Client: The surface this nanobody is meant to cover takes in a helix, a strand, nearby loops and an acidic tail. The target is a predicted metal-sulfur cluster biosynthetic enzyme from Methanopyri, possibly one domain of it.

Target: MPSEEEVLKELKKVKDPHTGLDIVSMRLVEEVNADEENIEVVVRPTNPFCPSALMIVEQVKATLESAFEGVNVDVKLVGHVLTEEEE

Starting nanobody, numbered sequentially: QVQLQESGGGLVQAGGSLRLSCAASGTSSSNPPAGWYRQAPGKEREFVAAIKSSGRTDYADSVKGRFTISRDNAKNTVYLQMNSLKPEDTAVYYCAVLEVSRDTGTYYFYWGQGTQVTVSS

This is the structural model for those sequences.
């Protein structure tokens, strides 16, 4: 069963290509929820226009799917220009 | 699955105009949030313009007043009209689309392969 601690450890493998720092150290991971069936990660970029945010979301999903087989991985991006802000 | 195909790039003289198209297929929504980014050689990919489901738009400061993002929901196509082009606009232009599953709220991000825009002085 994945724990939030185990998820965060895996997320340290995900680097922001601009800075070279992992996204956990950069405090881009706003929320982690994990149980036996699901992992949900919420990412908030420091720059709402940053194209790296889209790449980071994809890398987070791929990294966690590889590390935790059989678990659904949902990655949400908040505070980005492409995300819905209202309604 | 979702596929994005950019077109409309090319070589143009400074002061000229181009219209980029991004044809989307396989989307579950007819008006997903979409945007354009660009990447010049040796530089990072940067934001150009976005259009949200509501129709609201955002632009990078460097292109405001010159570029217009729009879309045709019947054709599932997003456009970038680029006027008053400058050599600094030379880049590969990529479209991006955000899909949100209504059932789960899961976000899916898709990129096109890019189209080259070259503006000569």
């Amino acid at each position: 069963m994945p724990s939030e601690e185990e998820v965060l450890k895996e997320l340290k493998k995900v680097k922001d290509p601009h800075t070279g720092l992992d996204i956990v150290s950069m405090r881009l991971v706003e929320e982690v929820n994990a149980d036996e069936e699901n992992i949900e990660v919420v990412v908030r970029p420091t720059n709402p226009f940053c194209p790296s945010a889209l790449m980071i979301v994809e890398q987070v999903k791929a990294t966690l799917e590889s590390a935790f087989e059989g678990v659904n991985v949902d990655v949400k991006l908040v505070g980005h220009v492409l995300t819905e802000e209202e309604e | 699955q979702v596929q994005l195909q950019e077109s409309g790039g090319g070589l143009v003289q400074a002061g000229g105009s181009l219209r980029l198209s991004c044809a989307a297929s396989g989307t579950s929504s007819s008006n997903p949030p979409a945007g354009w980014y660009r990447q010049a050689p040796g530089k990072e990919r940067e934001f150009v313009a976005a259009i949200k489901s509501s129709g609201r738009t955002d632009y990078a400061d460097s292109v405001k007043g010159r570029f217009t993002i729009s879309r045709d929901n019947a054709k599932n196509t997003v456009y970038l009209q680029m006027n008053s082009l400058k050599p600094e606009d030379t880049a590969v232009y990529y479209c991006a689309v955000l899909e949100v599953s209504r059932d789960t709220g899961t976000y899916y991000f898709y990129w096109g392969q890019g189209t080259q825009v070259t503006v000569s002085s």

Consultant: Every structure and binding change here is computed, not measured.

Client: Binder L98, in CDR3, has no assignable contacts because the starting pose is uncertain. How does L98H change affinity?

Consultant: Probably raises it, making this the incumbent. Histidine hydrogen-bonds to the target's L82 backbone and rests against T83. That bond, impossible for a leucine side chain, may anchor the pose.

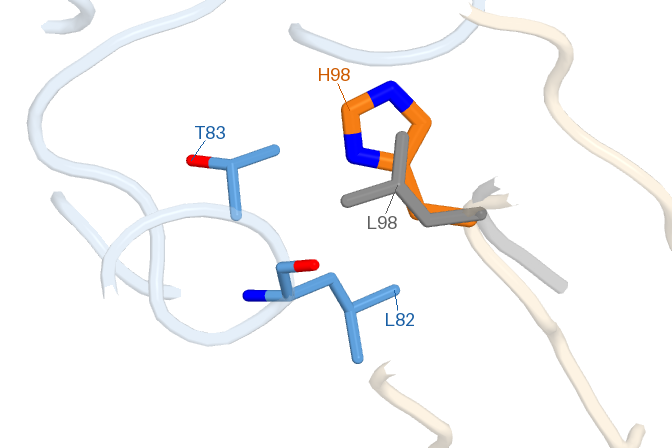
L98H beside target L82 and T83, with the old side chain gray, the new orange and target residues blue. Only one of the repeated predictions is pictured each time, with dashes for its possible hydrogen bonds; a bond that most other predictions lack is treated as absent in the text.

Client: CDR1's P33 lies against target L82, while CDR3's T106 grazes K61, V73 and D74. Rate P33A+T106P.

Consultant: Neutral, most likely, so it is not kept. Alanine still meets L82 and proline brushes D74. Binder K52 loses its bond to the target's V81 backbone, apparently at little cost.

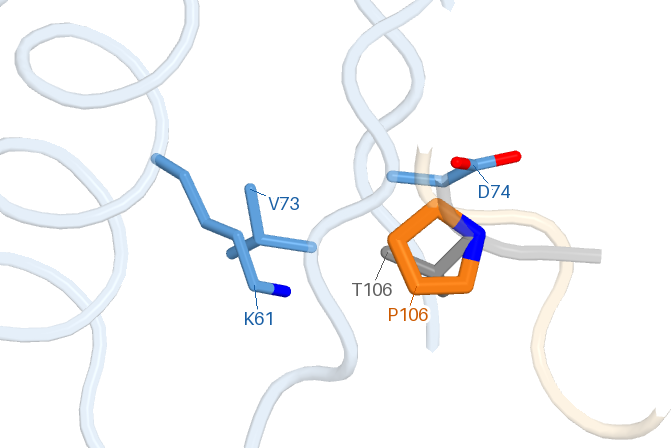
T106P near target K61, V73 and D74.

Client: K52, in CDR2, makes that bond and contacts target V81 and E85. Describe K52E's binding consequence.

Consultant: Decline, and a steep predicted one. No reliable pose remains. The acidic tail probably repels glutamate.

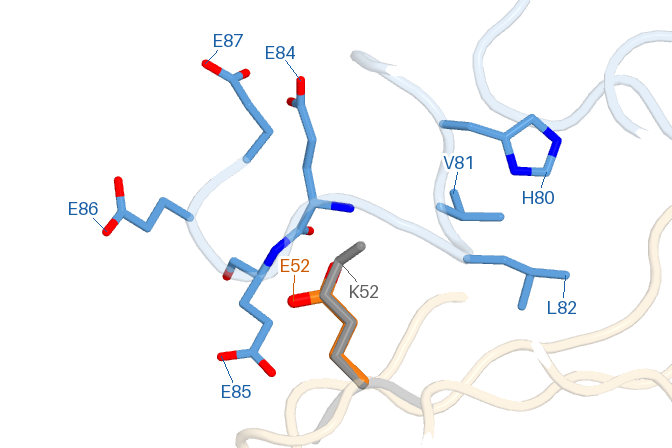
K52E laid onto the earlier pose, near target V81 and E84 to E87.

Client: CDR2's S53 and S54 skim target E85, and CDR3's A96 skims L82. Does S53Y+S54E+A96W weaken the interaction?

Consultant: Yes, severely, by prediction, leaving the pose uncertain. Crowding or charge repulsion could be responsible, but the substitutions cannot be separated.

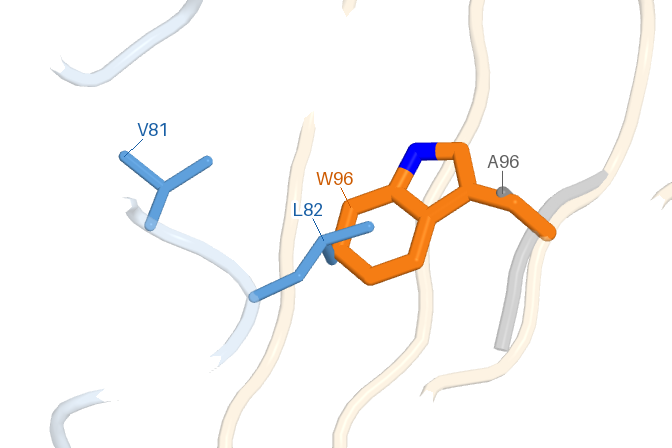
A96W laid onto the earlier pose, near target V81 and L82.

Client: CDR2's D58 touches target V81, as does K52. Would you expect K52H+D58W to destabilise the complex?

Consultant: Yes, it is likely destabilised, with no dependable pose. Histidine lacks lysine's reach and steady charge, though tryptophan's bulk may also matter.

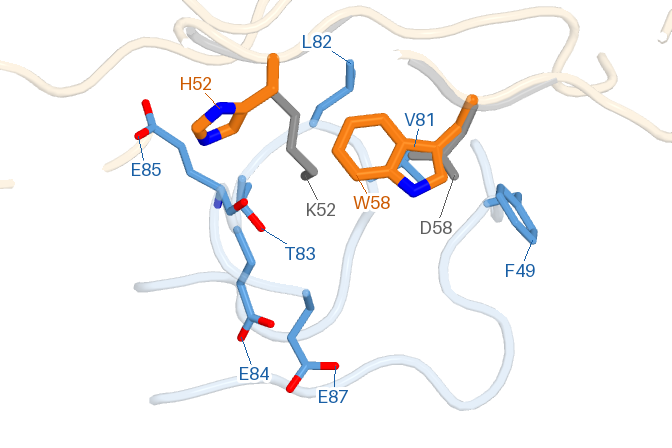
K52H and D58W laid onto the earlier pose, near target F49, V81 and E85.

Client: CDR3's F109 sits against target L54, V57, L77 and T83. Where does F109Y land relative to the incumbent?

Consultant: On par in the predictions, so phenylalanine stays. Tyrosine keeps L54 and L77, while binder H98 loses T83. The shared ring presumably does the main work on this hydrophobic patch.

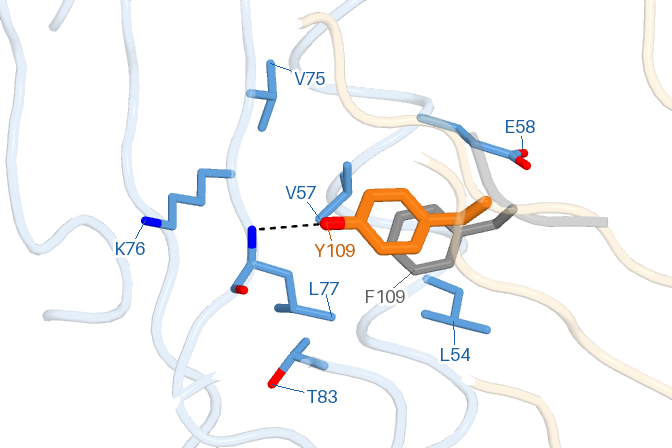
F109Y among target L54, V57, L77 and T83.

Client: CDR2's R56 only brushes target E85. How does R56F change affinity?

Consultant: Probably leaves it unchanged, and arginine stays. Phenylalanine reaches target E87, while K52 loses its V81 bond. This position seems peripheral.

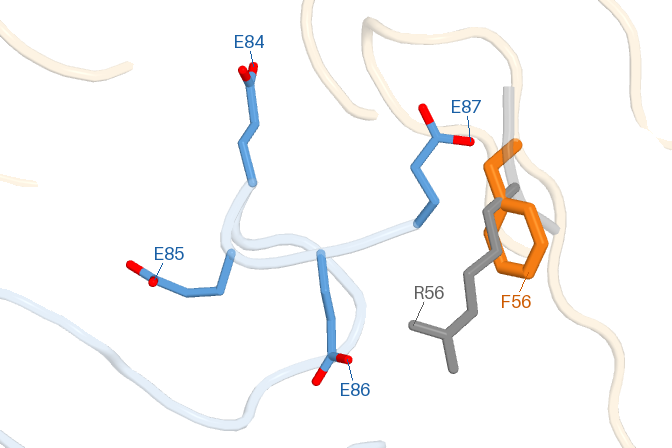
R56F beside target E84 to E87.

Client: In CDR3, T106 has only glancing contacts, Y107 leans on target K76 and Y108 grazes E58. Rate T106S+Y107D+Y108N.

Consultant: Highly beneficial, most likely, and the new incumbent. S106 hydrogen-bonds to the target's V73 and V75 backbone. D107 pairs backbones with V75 and bonds to K61 and the L77 backbone. N108 also bonds to K61, and G105 to K76. Smaller polar residues may let the loop lie along the strand, though the credit is shared.

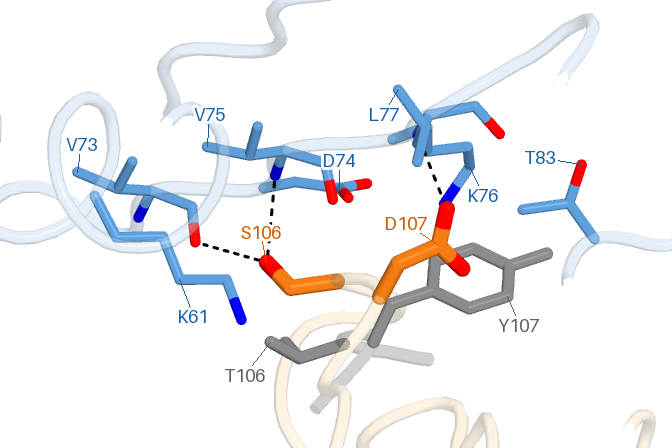
T106S and Y107D along target K61 and V73 to L77.

Client: D107 now holds that strand, and F109 covers the hydrophobic patch. A verdict on D107F+F109Q?

Consultant: Decline, predicted to be large, with no trustworthy pose. Losing either aspartate's side-chain bond or the ring's packing could explain it.

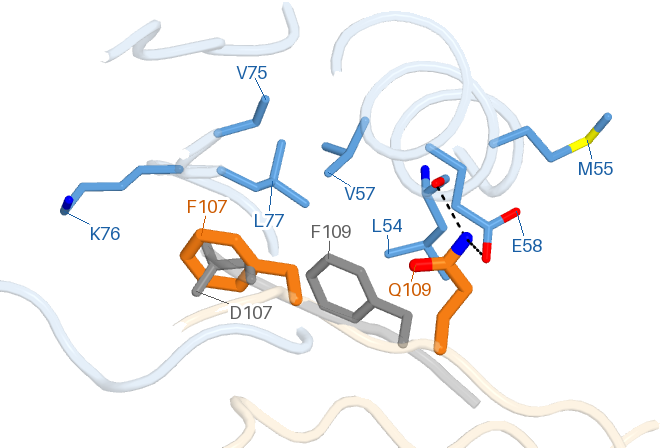
D107F and F109Q near target L54, V57, V75 and L77.

Client: N108 hydrogen-bonds to target K61. Does N108G weaken the interaction?

Consultant: Yes, it is expected to. Glycine makes no lasting contact, suggesting the asparagine bond matters, although added flexibility may also hurt.

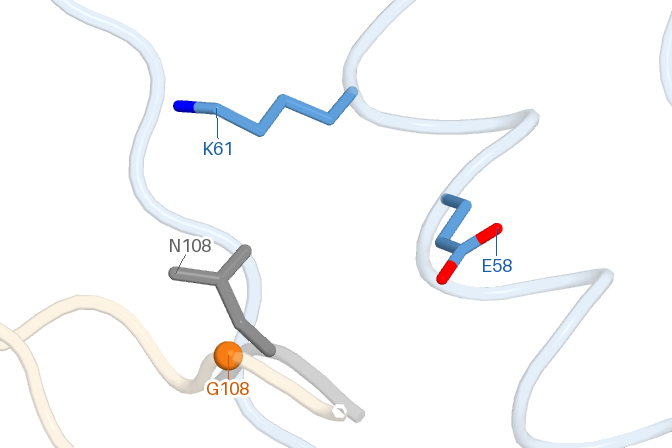
N108G near target E58 and K61.

Client: With N108 on target K61 and F109 on the patch, would you expect N108R+F109E to destabilise the complex?

Consultant: Yes, likely by a lot. Arginine merely grazes target E58, and glutamate meets L54 and E58, abandoning V57 and L77. Binder K52 and R56 lose bonds to the tail. Both new charges sit near like charges, a plausible cause.

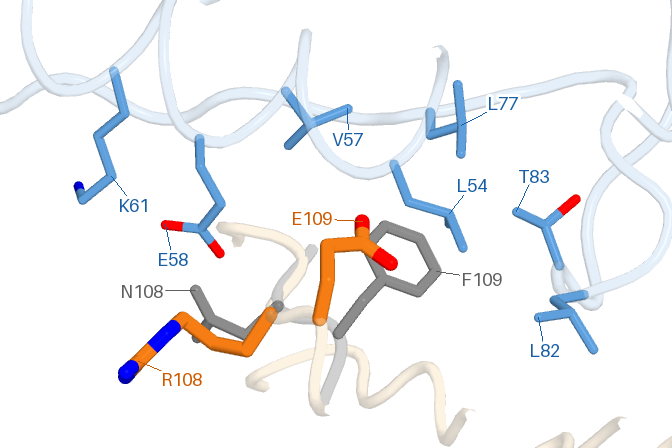
N108R and F109E near target L54, E58 and K61.

Client: D58 touches target V81, D107 the strand and F109 the patch. Where does D58N+D107V+F109L land?

Consultant: Far below the incumbent, as modelled. N58 keeps V81, but V107 only rests on target V57 and V75, and L109 shifts toward E58. G105 and S106 lose strand bonds too, so CDR3 seems to slip out of place.

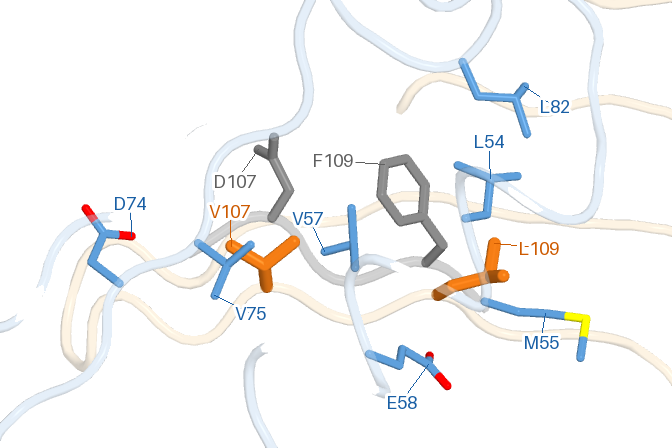
D107V and F109L near target L54, V57, E58 and V75.

Client: CDR3's S101 and D103 make no stable target contact. How does S101D+D103G change affinity?

Consultant: Probably raises it, so both are carried forward. D101 stays clear of the target, G103 just brushes N72, and S106 loses packing against target D74. The contacts do not explain the gain.

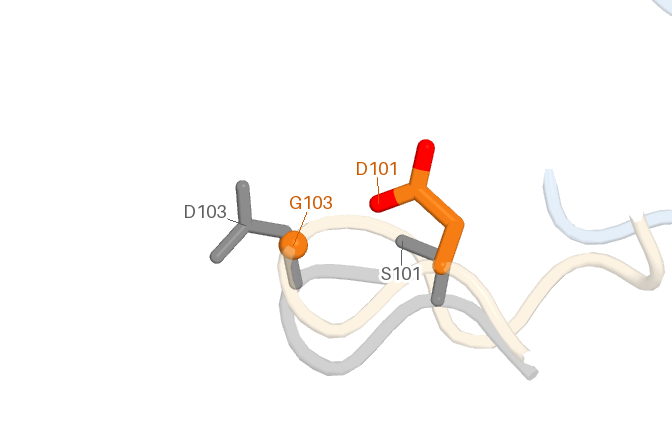
S101D and D103G, with no target residue close enough to draw.

Client: H98 now lightly touches target L82 and T83. Rate H98E.

Consultant: Very harmful, most likely. Glutamate packs against both, but binder P33 loses T83 and E84, and K52 loses a bond to T83. Negative charge probably unsettles the acidic tail.

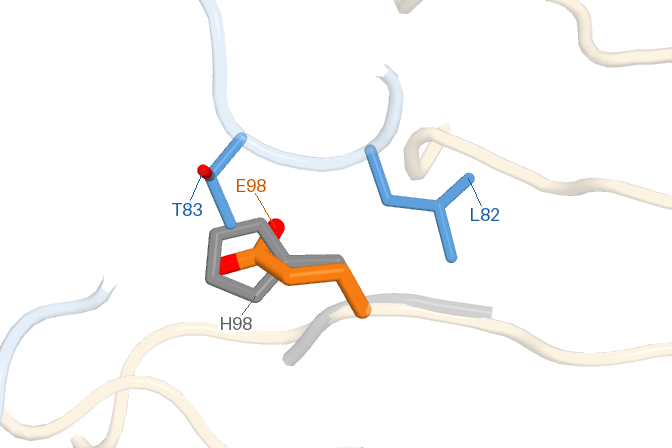
H98E beside target L82 and T83.

Client: CDR1's G35 and CDR3's A96 hardly reach target L82. A verdict on G35L+A96V?

Consultant: Improvement, by prediction, giving a new incumbent. Both press on L82, plausibly filling space around it. Framework Y37 gains contact with target L54 and bonds to H80 and the C50 backbone, though P33 and F47 shed some contacts.

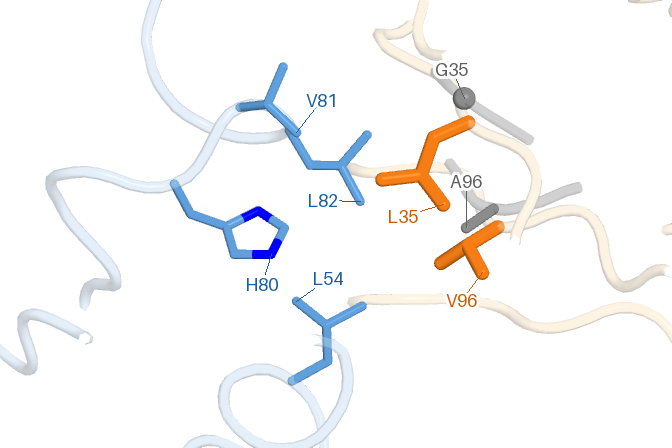
G35L and A96V near target L54, H80, V81 and L82.

Client: L35 rests on target L82, while S106 touches K61 and bonds to V73, D74 and V75. Does L35W+S106Y weaken the interaction?

Consultant: Yes, greatly, in the prediction, and the pose becomes unreliable. Either ring may be too large for its site.

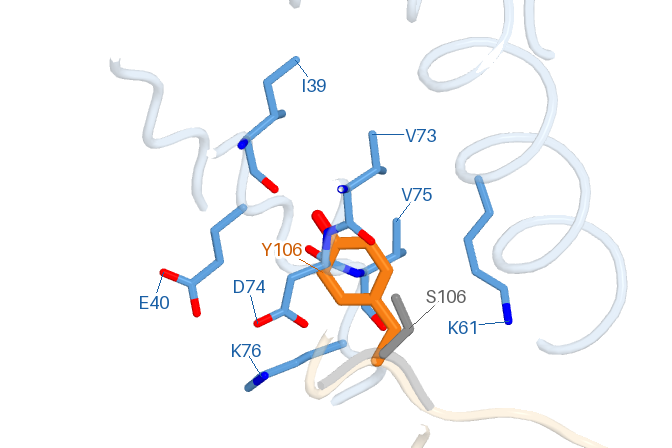
S106Y laid onto the earlier pose, near target K61 and V73 to K76.

Client: P33 still touches target L82. Would you expect P33L to destabilise the complex?

Consultant: Yes, it likely does. Leucine adds target T83 and E85, but binder E44 loses H18 and T104 loses its bond to N72. Since alanine seemed tolerated earlier, extra bulk may be nudging the whole binder.

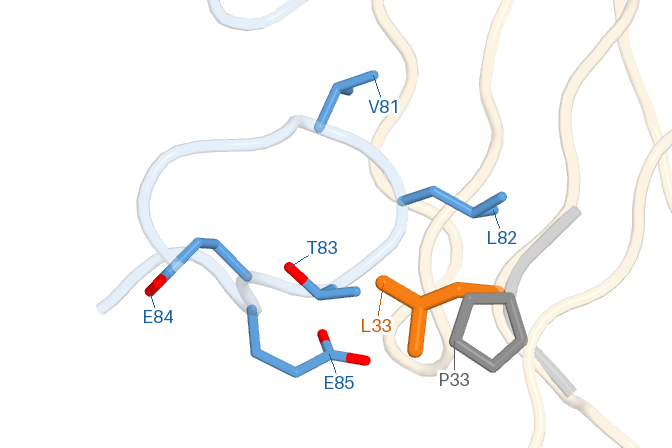
P33L beside target L82, T83 and E85.

Client: D58 contacts target V81, and D107 bonds to K61, V75 and L77. Where does D58N+D107H land?

Consultant: On par, as computed, so the incumbent stands. N58 keeps V81. Histidine preserves all those bonds and adds packing on target L77 and T83, though T104 loses its N72 bond. Hydrogen bonding at 107 thus seems more important than negative charge.

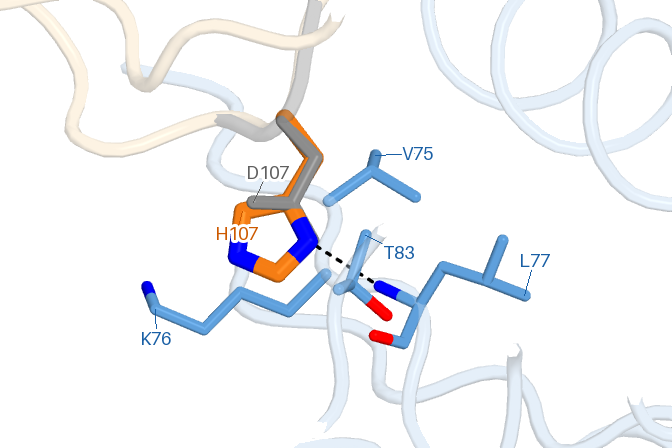
D107H beside target V75, K76, L77 and T83.

Client: K52 bonds to the target's V81 and E84 backbone and touches E85 and E86, while D107 holds the strand. How does K52R+D107N change affinity?

Consultant: Probably lowers it sharply. Arginine retains only V81 packing. Asparagine keeps the L77 bond but loses K61 and V75, and S106 loses V73. Similar chemistry apparently does not guarantee the same geometry, though either substitution could be responsible.

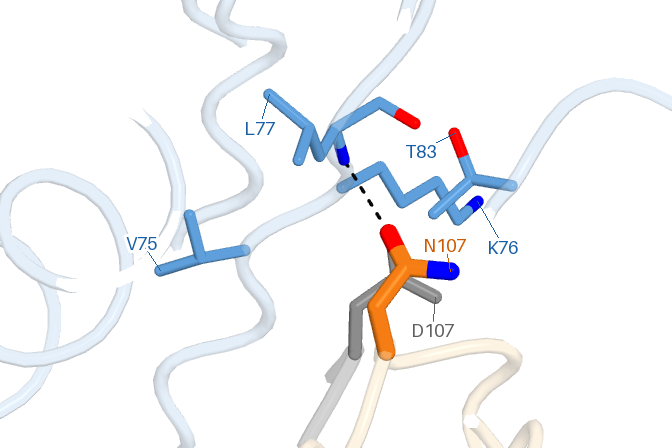
D107N beside target V75, K76, L77 and T83.

Client: Which design comes out best?

Consultant: The one carrying G35L+A96V+L98H+S101D+D103G+T106S+Y107D+Y108N. It has a confidently modelled interface and is predicted to bind far better than the start.

Its sequence: QVQLQESGGGLVQAGGSLRLSCAASGTSSSNPPALWYRQAPGKEREFVAAIKSSGRTDYADSVKGRFTISRDNAKNTVYLQMNSLKPEDTAVYYCVVHEVDRGTGSDNFYWGQGTQVTVSS

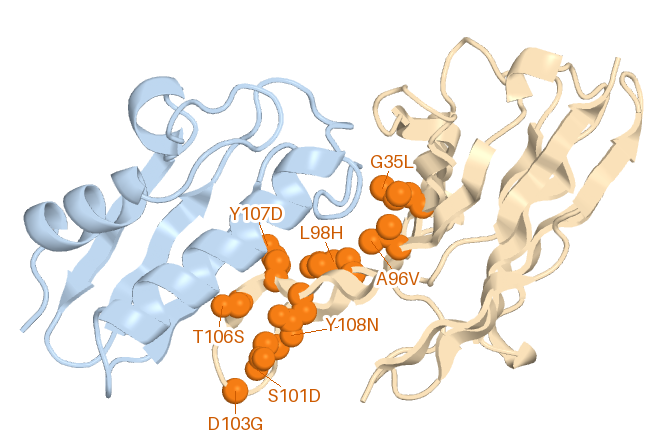
The final complex, with the target pale blue, the binder pale orange and side chains differing from the start as orange spheres.

Client: What does this target want from a binder?

Consultant: The predictions favor three features. Along the target's N72 to L77 strand and nearby K61, they favor a hydrogen-bonding CDR3, with serine at 106, aspartate or histidine at 107 and asparagine at 108.

Against the target's hydrophobic L54, V57, L77 and L82, they favor an aromatic ring at binder 109, moderate aliphatic side chains at 35 and 96, and a compact residue at 33. Framework Y37 supports these by bonding to the target's loops.

At the tail, they favor histidine at binder 98 and lysine at 52, both bonding to the target's backbone.

They disfavor glutamate at 52 or 98, glycine at 108 and leucine at 33. With less certainty, because these come in combinations, they also disfavor tryptophan at 35 or 96, tyrosine at 106 and losing the ring at 109.